# Editing a minibinder against an Asgard acyl-CoA-binding protein

The target was an acyl-CoA-binding protein from the Asgard group.

Target sequence: MLITINPLIRNQNYGRKYSLSKGTNEIIKNEFEDAKLRSEKLSGLSTDVQLELYGLYKQALFGDVTGDRPGRMKVRARAKYDAWTSRKGMPKETAMQEYVKLINKLENSLKK

Starting binder sequence: SDEDDFVKFLAKILLAEESSYPGLPDGEDLPDDEESRRILEEGVRAVREEGMSKREAARRVMERVREYKRRRQ

In silico complex, binder last:
Amino acid sequence: MLITINPLIRNQNYGRKYSLSKGTNEIIKNEFEDAKLRSEKLSGLSTDVQLELYGLYKQALFGDVTGDRPGRMKVRARAKYDAWTSRKGMPKETAMQEYVKLINKLENSLKK
Amino acid sequence: SDEDDFVKFLAKILLAEESSYPGLPDGEDLPDDEESRRILEEGVRAVREEGMSKREAARRVMERVREYKRRRQ
């Protein structure tokens, strides 16, 4: 007796074994959330690196920069706004992956 | 601009005074009023016209702003 594989059953099993596009996005989001937690253990980061992480974080969450550039008296807010602006055009998932890569790089640098 | 370059350098000084990276908290910026603007402008002039280093000018600006904030609180 030959067993016939039903396409619908294969799709259900395939979805469980191999992530659908939504499942792939959830993996990226989980890695990003893990990297955020790992970043809390980093110390001694230069201001330039901290701003780079911030820009990637904002791009990952909100996409392209919105709102007006803060006035010059808003010195900290302008630096943060500019860091976010530097990532304009980067897709959210790409920004999540770049954030993870930067955290991994920083962790490896501290081990050396 | 020269003023924009100094402001960017000042931002790095303010951000470096923080000890950790919890997402770069919003911290305090310069007050947005005439006295604080004047203090910032004097810092810009010190670099541009008096040859003061950006580091020294930024420290002087921050000291004067901290004193001003204390008085007005």

All structures and binding effects described here were computed, and none was measured.

## Helix 2 beside target R72 and M73

The first candidate, R37->D in the binder's second helix, was predicted to impair binding relative to the starting design, which served as the reference. Binder R37 had rested against target M73 while lying close to another positive side chain, target R72. An aspartate might seem a natural answer to that repulsion, but the edited binder could not be placed on the target with confidence. The short carboxylate may have been a poor substitute for arginine's long chain against the methionine.

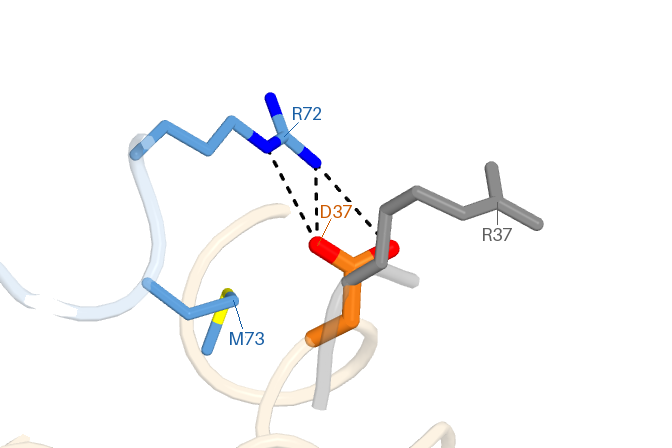
Binder R37->D beside target R72 and M73, with the old side chain in gray, the new one in orange and the target's residues in blue. Here and below, any dashes link polar atoms that lie close in one sampled model; some don't hold up in repeat predictions, and the text doesn't count them.

R37->L was also expected to hurt. Leucine removed the charge near target R72 and offered a nonpolar surface that could in principle suit target M73, yet no reliable binding arrangement emerged. Hydrophobic character alone apparently did not replace what arginine supplied.

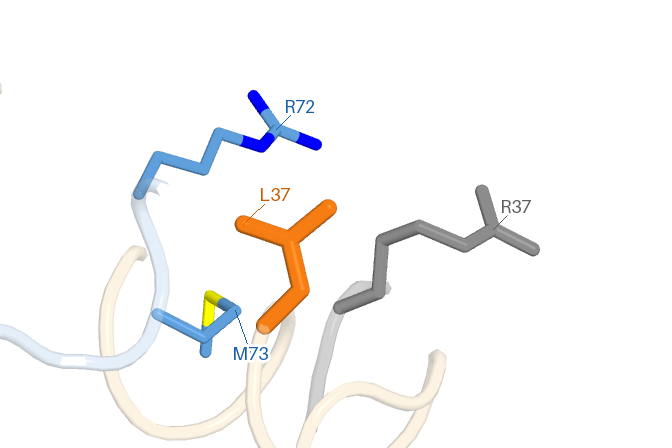
Binder R37->L, shown with target R72 and M73.

With R37->Y, the prediction was again impaired binding, and the reference stayed unchanged. The binder's placement was uncertain, so no contact could be assigned to the ring. Acidic, aliphatic and aromatic replacements had all fallen short, suggesting that arginine's flexible reach toward target M73, or its role within the binder, outweighed the nearby like charge.

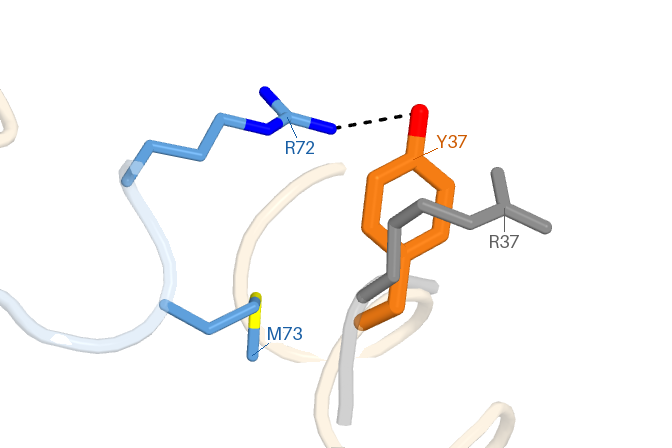
Binder R37->Y, shown with target R72 and M73.

One turn along the helix, E41->D was predicted to improve binding and became the reference. Both glutamate and aspartate formed a salt bridge with target R72, so the edit kept the charge pair while shortening the side chain by one methylene. Elsewhere, binder E3 stopped packing against that arginine. A shorter side chain may have held the bridge with less loss of freedom, although the contacts alone did not explain the gain.

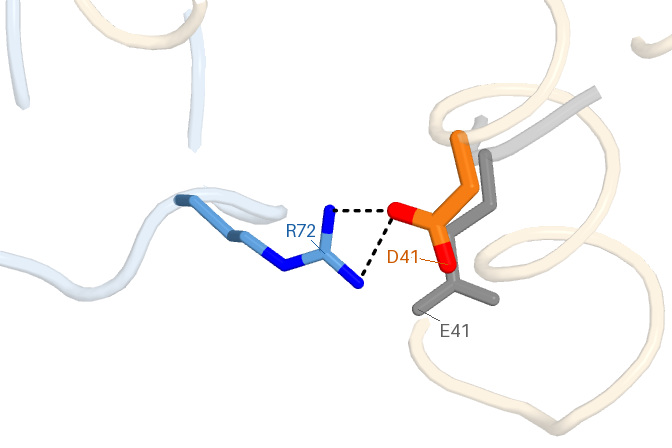
Binder E41->D next to target R72.

## Helix 1 and the loop along target L51, V75 and R76

The next candidate combined A11->Q and L15->P in helix 1 and was expected to hurt badly. In the reference, binder A11 sat against target V75, and binder L15 lay across target T47, L51 and R76. The candidate gave no dependable model of the complex and was dropped. Glutamine put a larger, polar group at a small nonpolar contact, while proline removed a backbone hydrogen-bond donor and could have distorted the helix. Either edit, or both, could have been responsible.

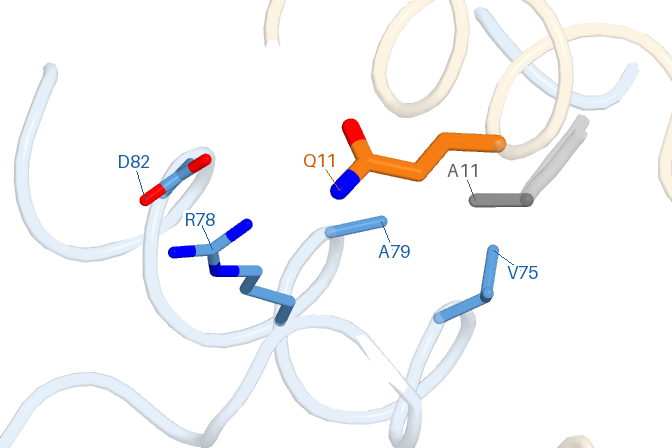
Binder A11->Q with target V75, R78, A79 and D82.

In the binder's loop, L24->I together with E28->W was predicted to impair binding severely. Binder L24 had nestled among target Q50, L51, Y54 and K80, with a backbone hydrogen bond to that lysine, whereas binder E28 had only grazed target R76. After the edits, the binding arrangement was too uncertain to interpret. Isoleucine's branch near the backbone might have fitted poorly, or the bulky tryptophan might have disturbed the loop. Their effects could not be separated, and neither was kept.

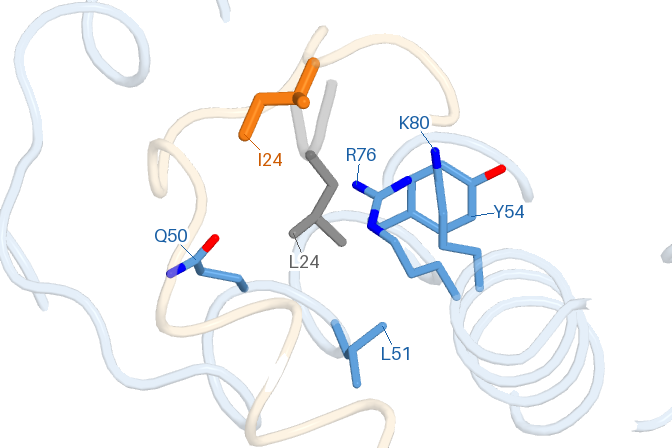
Binder L24->I, with the candidate laid onto the earlier design's pose, among target Q50, L51, Y54, R76 and K80.

D29->E, also in the loop, left predicted binding about the same. Like aspartate, glutamate packed against target K74, V75 and R76 and formed hydrogen bonds to the backbone of target V75, R76 and A77. Carboxylates are good partners for backbone NH groups, and this site seemed to accept either chain length. The reference retained D29.

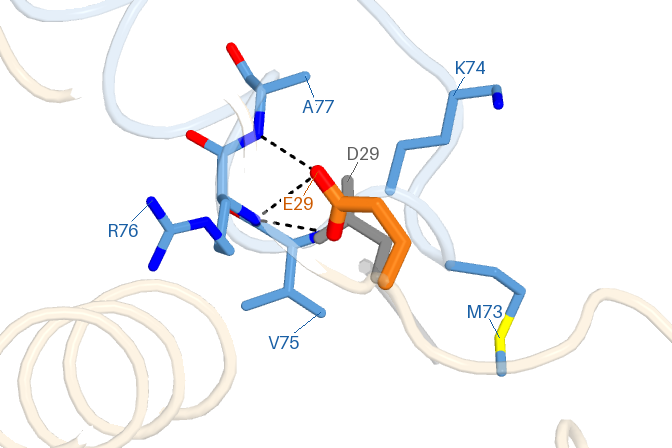
Binder D29->E alongside target M73, K74, V75, R76 and A77.

## Helix 1 from target T47 to R72

A16->S was expected neither to help nor to hurt appreciably, and it was not adopted. Binder A16 made only glancing contact with target T47, as did the serine. The added hydroxyl found no new partner on the target at this edge of the interface.

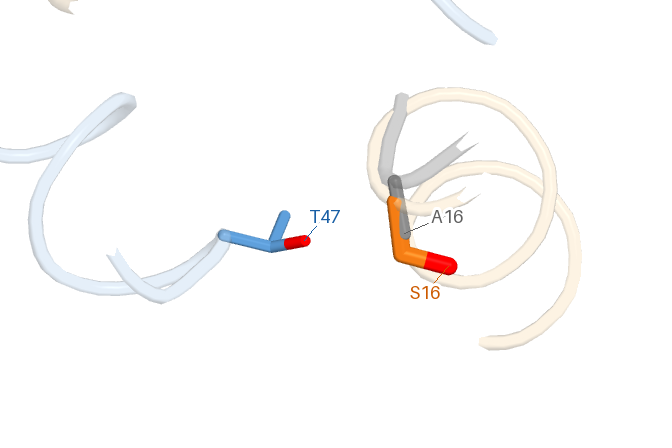
Binder A16->S near target T47.

At the same position, A16->L was predicted to impair binding, so alanine stayed. Despite its size, leucine still only brushed target T47. It may have added nonpolar surface with nowhere to bury it, but the unchanged contact offered no clear explanation.

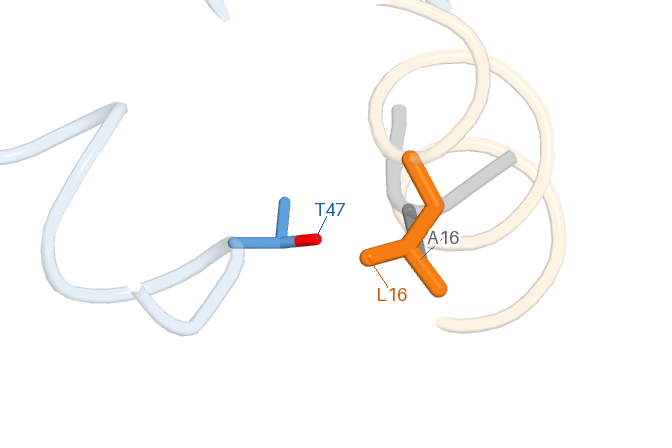
Binder A16->L near target T47.

Near the start of helix 1, the charge reversal E3->R was expected to hurt. Binder E3 had formed a salt bridge with target R72; the new arginine packed against that residue but brought two positive charges together. Binder D4 also lost its salt bridges to target R69 and R78, and binder L40 lost its packing against target R72. This arginine-rich patch appeared to prefer an acidic partner, and the reference kept E3.

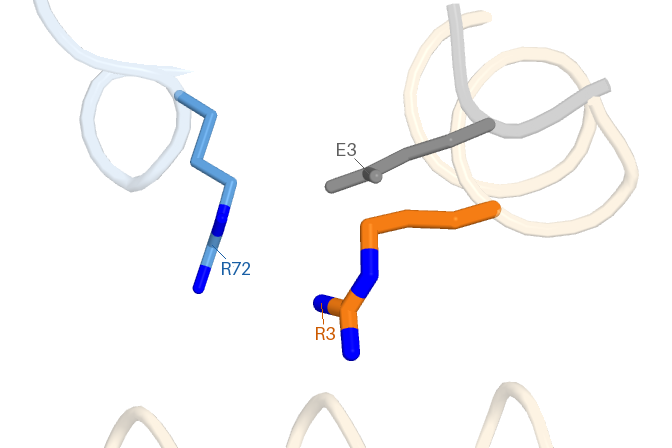
Binder E3->R next to target R72.

Pairing L14->M in helix 1 with E28->P in the loop was predicted to improve binding, and both edits entered the reference. Methionine lay against target V75 and R76 as leucine had, while proline, like glutamate before it, scarcely reached target R76. Binder E18 gained packing against that same arginine. The flexible methionine may have let neighbouring side chains settle, or proline may have stiffened the loop in a useful shape. Neither edit was tried alone, so the credit belonged to the pair.

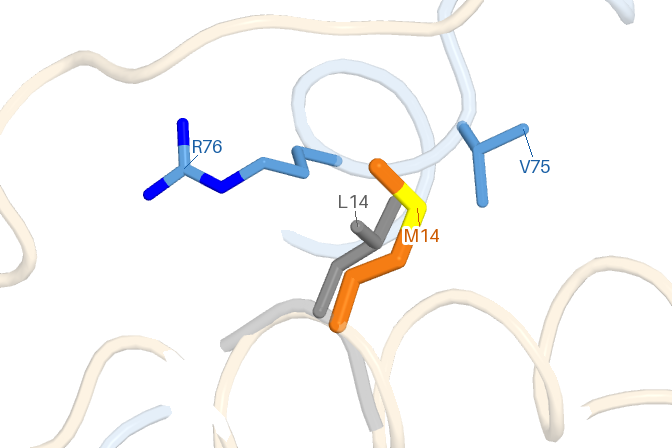
Binder L14->M with target V75 and R76.

A candidate carrying E3->P and A16->E was expected to hurt and was set aside. Binder E3 had packed against target R72 and paired with its charge, whereas proline made no persistent contact with the target. Binder E16 remained at the fringe of target T47, like the alanine it replaced, and binder L15 and E18 both lost packing against target R76. Removal of the acid at position 3 was a plausible cause, consistent with E3->R, but a contribution from A16->E could not be excluded.

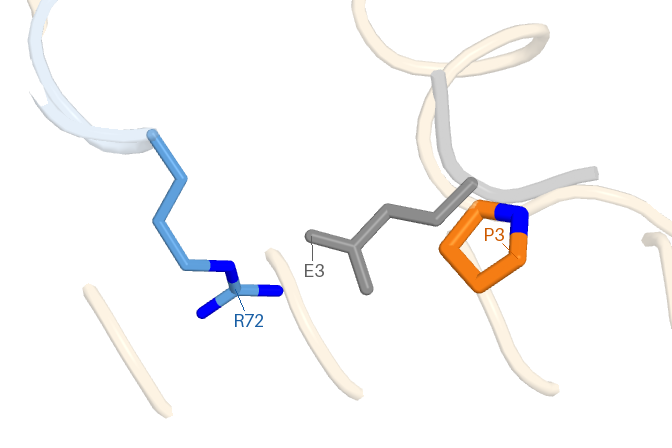
Binder E3->P, shown with target R72.

The isomer swap L15->I was expected to help, and this candidate became the reference. Isoleucine kept leucine's contacts with target T47 and L51 but gave up the one with target R76. In the loop, binder P25 regained a backbone hydrogen bond to target K80 that the starting design had also made, while binder G27 lost one to target R76. The branched side chain may have fitted the threonine and leucine surface better, although the benefit could also have come through the loop's adjustment.

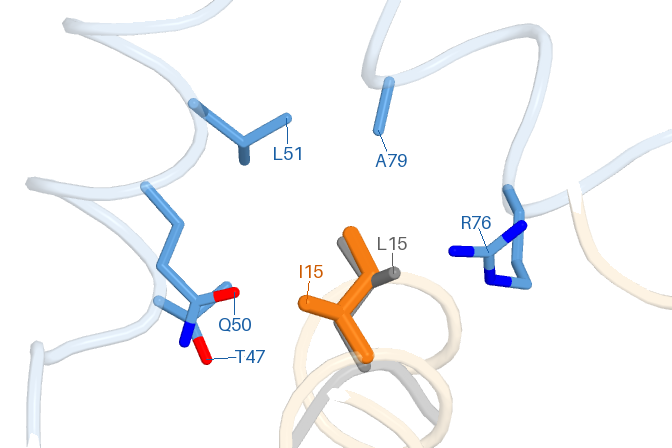
Binder L15->I among target T47, Q50, L51, R76 and A79.

Removing that side chain with I15->G was predicted to impair binding greatly. Glycine made a backbone hydrogen bond to target T47, but the packing against target T47 and L51 disappeared. Binder Y21 traded target L45 and Q50 for target Y54, Y57 and Y99, and binder K8 no longer lay near the like charge of target R69. These changes suggested a shifted interface whose new contacts did not make up for the missing nonpolar side chain. Glycine may also have loosened the helix, and I15 was retained.

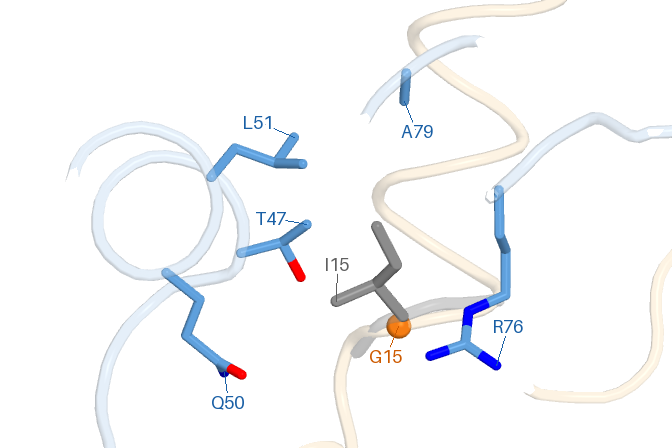
Binder I15->G among target T47, Q50, L51, R76 and A79.

## The loop beside target R76 and K80

G27->E was expected to hurt substantially and was not carried forward. Binder G27 had been in only faint contact with target R76, whereas glutamate packed against it and formed a backbone hydrogen bond to it. Binder K12 also gained a backbone hydrogen bond to target T47. These additions did not explain the outcome. One possibility was that the loop relied on a backbone shape that glycine adopts more easily than other residues.

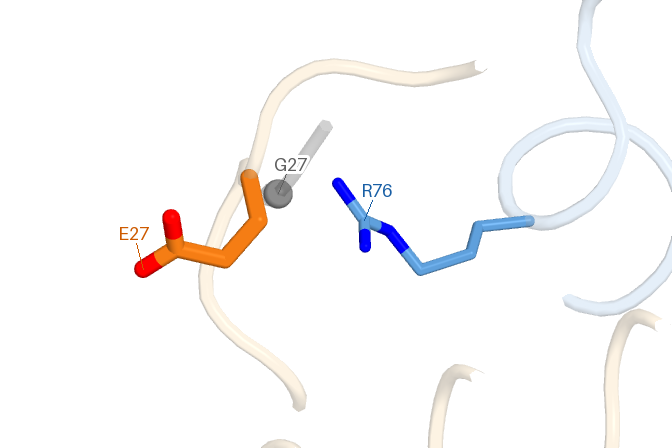
Binder G27->E beside target R76.

For D26->H, the prediction was impaired binding, which left the reference in place. The aspartate's salt bridge to target K80 gave way to a backbone hydrogen bond between the histidine and target R76. Binder L24 lost its packing against target L51 and K80 and its backbone hydrogen bond to the lysine, while picking up target Y57. Binder M14 gained a backbone hydrogen bond to target R76, and binder P25 came to rest against target Q50. The charge pair had probably helped to seat the loop, a role that a mostly neutral histidine could not fill.

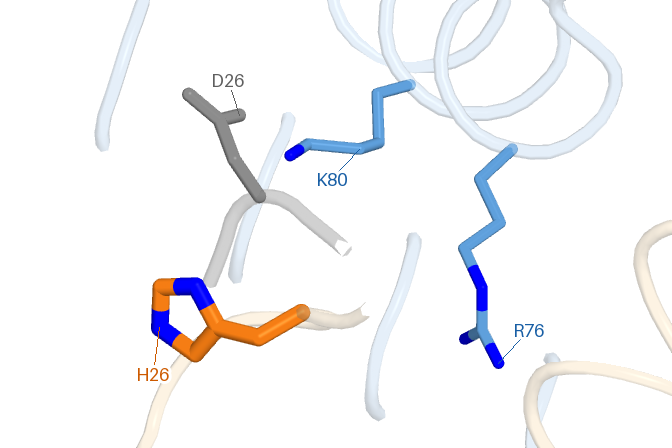
Binder D26->H with target R76 and K80.

## The interface as a whole

The best design carried L14->M, L15->I, E28->P and E41->D. It was predicted to bind far better than the starting design, and its interface was modelled with confidence.

Final binder sequence: SDEDDFVKFLAKIMIAEESSYPGLPDGPDLPDDEESRRILDEGVRAVREEGMSKREAARRVMERVREYKRRRQ

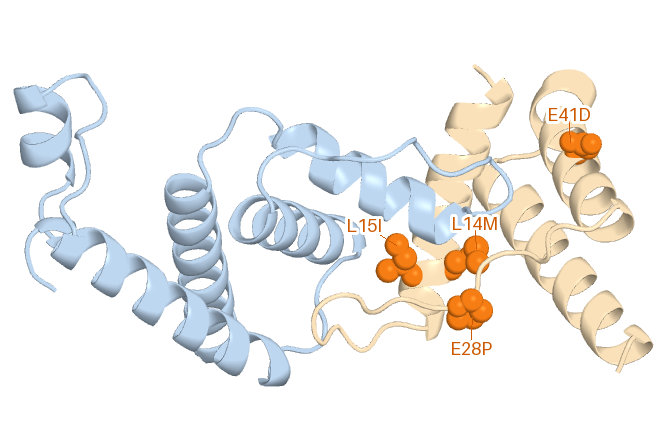
The whole final complex, with the target in pale blue, the binder in pale orange and the side chains that differ from the start as orange spheres.

The predictions favored a binder with nonpolar packing surrounded by acidic partners for the target's basic residues. On helix 1, binder V7, L10, A11 and M14 covered target V75, and position 15 did best with isoleucine against target T47 and L51. In the loop, the aromatic binder Y21 met target L45, Q50 and L53, while binder L24 met target L51, Y54 and K80. Target M73 was surrounded by binder L30, D32, R37 and L40, with arginine preferred over every replacement tried at position 37. Methionine at 14 and proline at 28 were favored as a pair.

Among the binder's acids, E3 and the short D41 paired with target R72, D4 with target R69 and R78, E18 with target R76, and D26 with target K80. Either acid at binder position 29 suited the target backbone from V75 to A77, and binder K12 supplied a positive partner for target D48. Several of these positions were never edited, so their roles rested on modelled contacts alone.

The predictions also favored a small residue at binder position 16 and glycine at 27. They argued against removing the acids at 3 or 26, stripping the side chain from 15, or introducing the pairs A11->Q with L15->P and L24->I with E28->W. Conservative edits that preserved the main charge pairs and nonpolar packing generally fared best, and new contacts alone were no assurance of better predicted binding.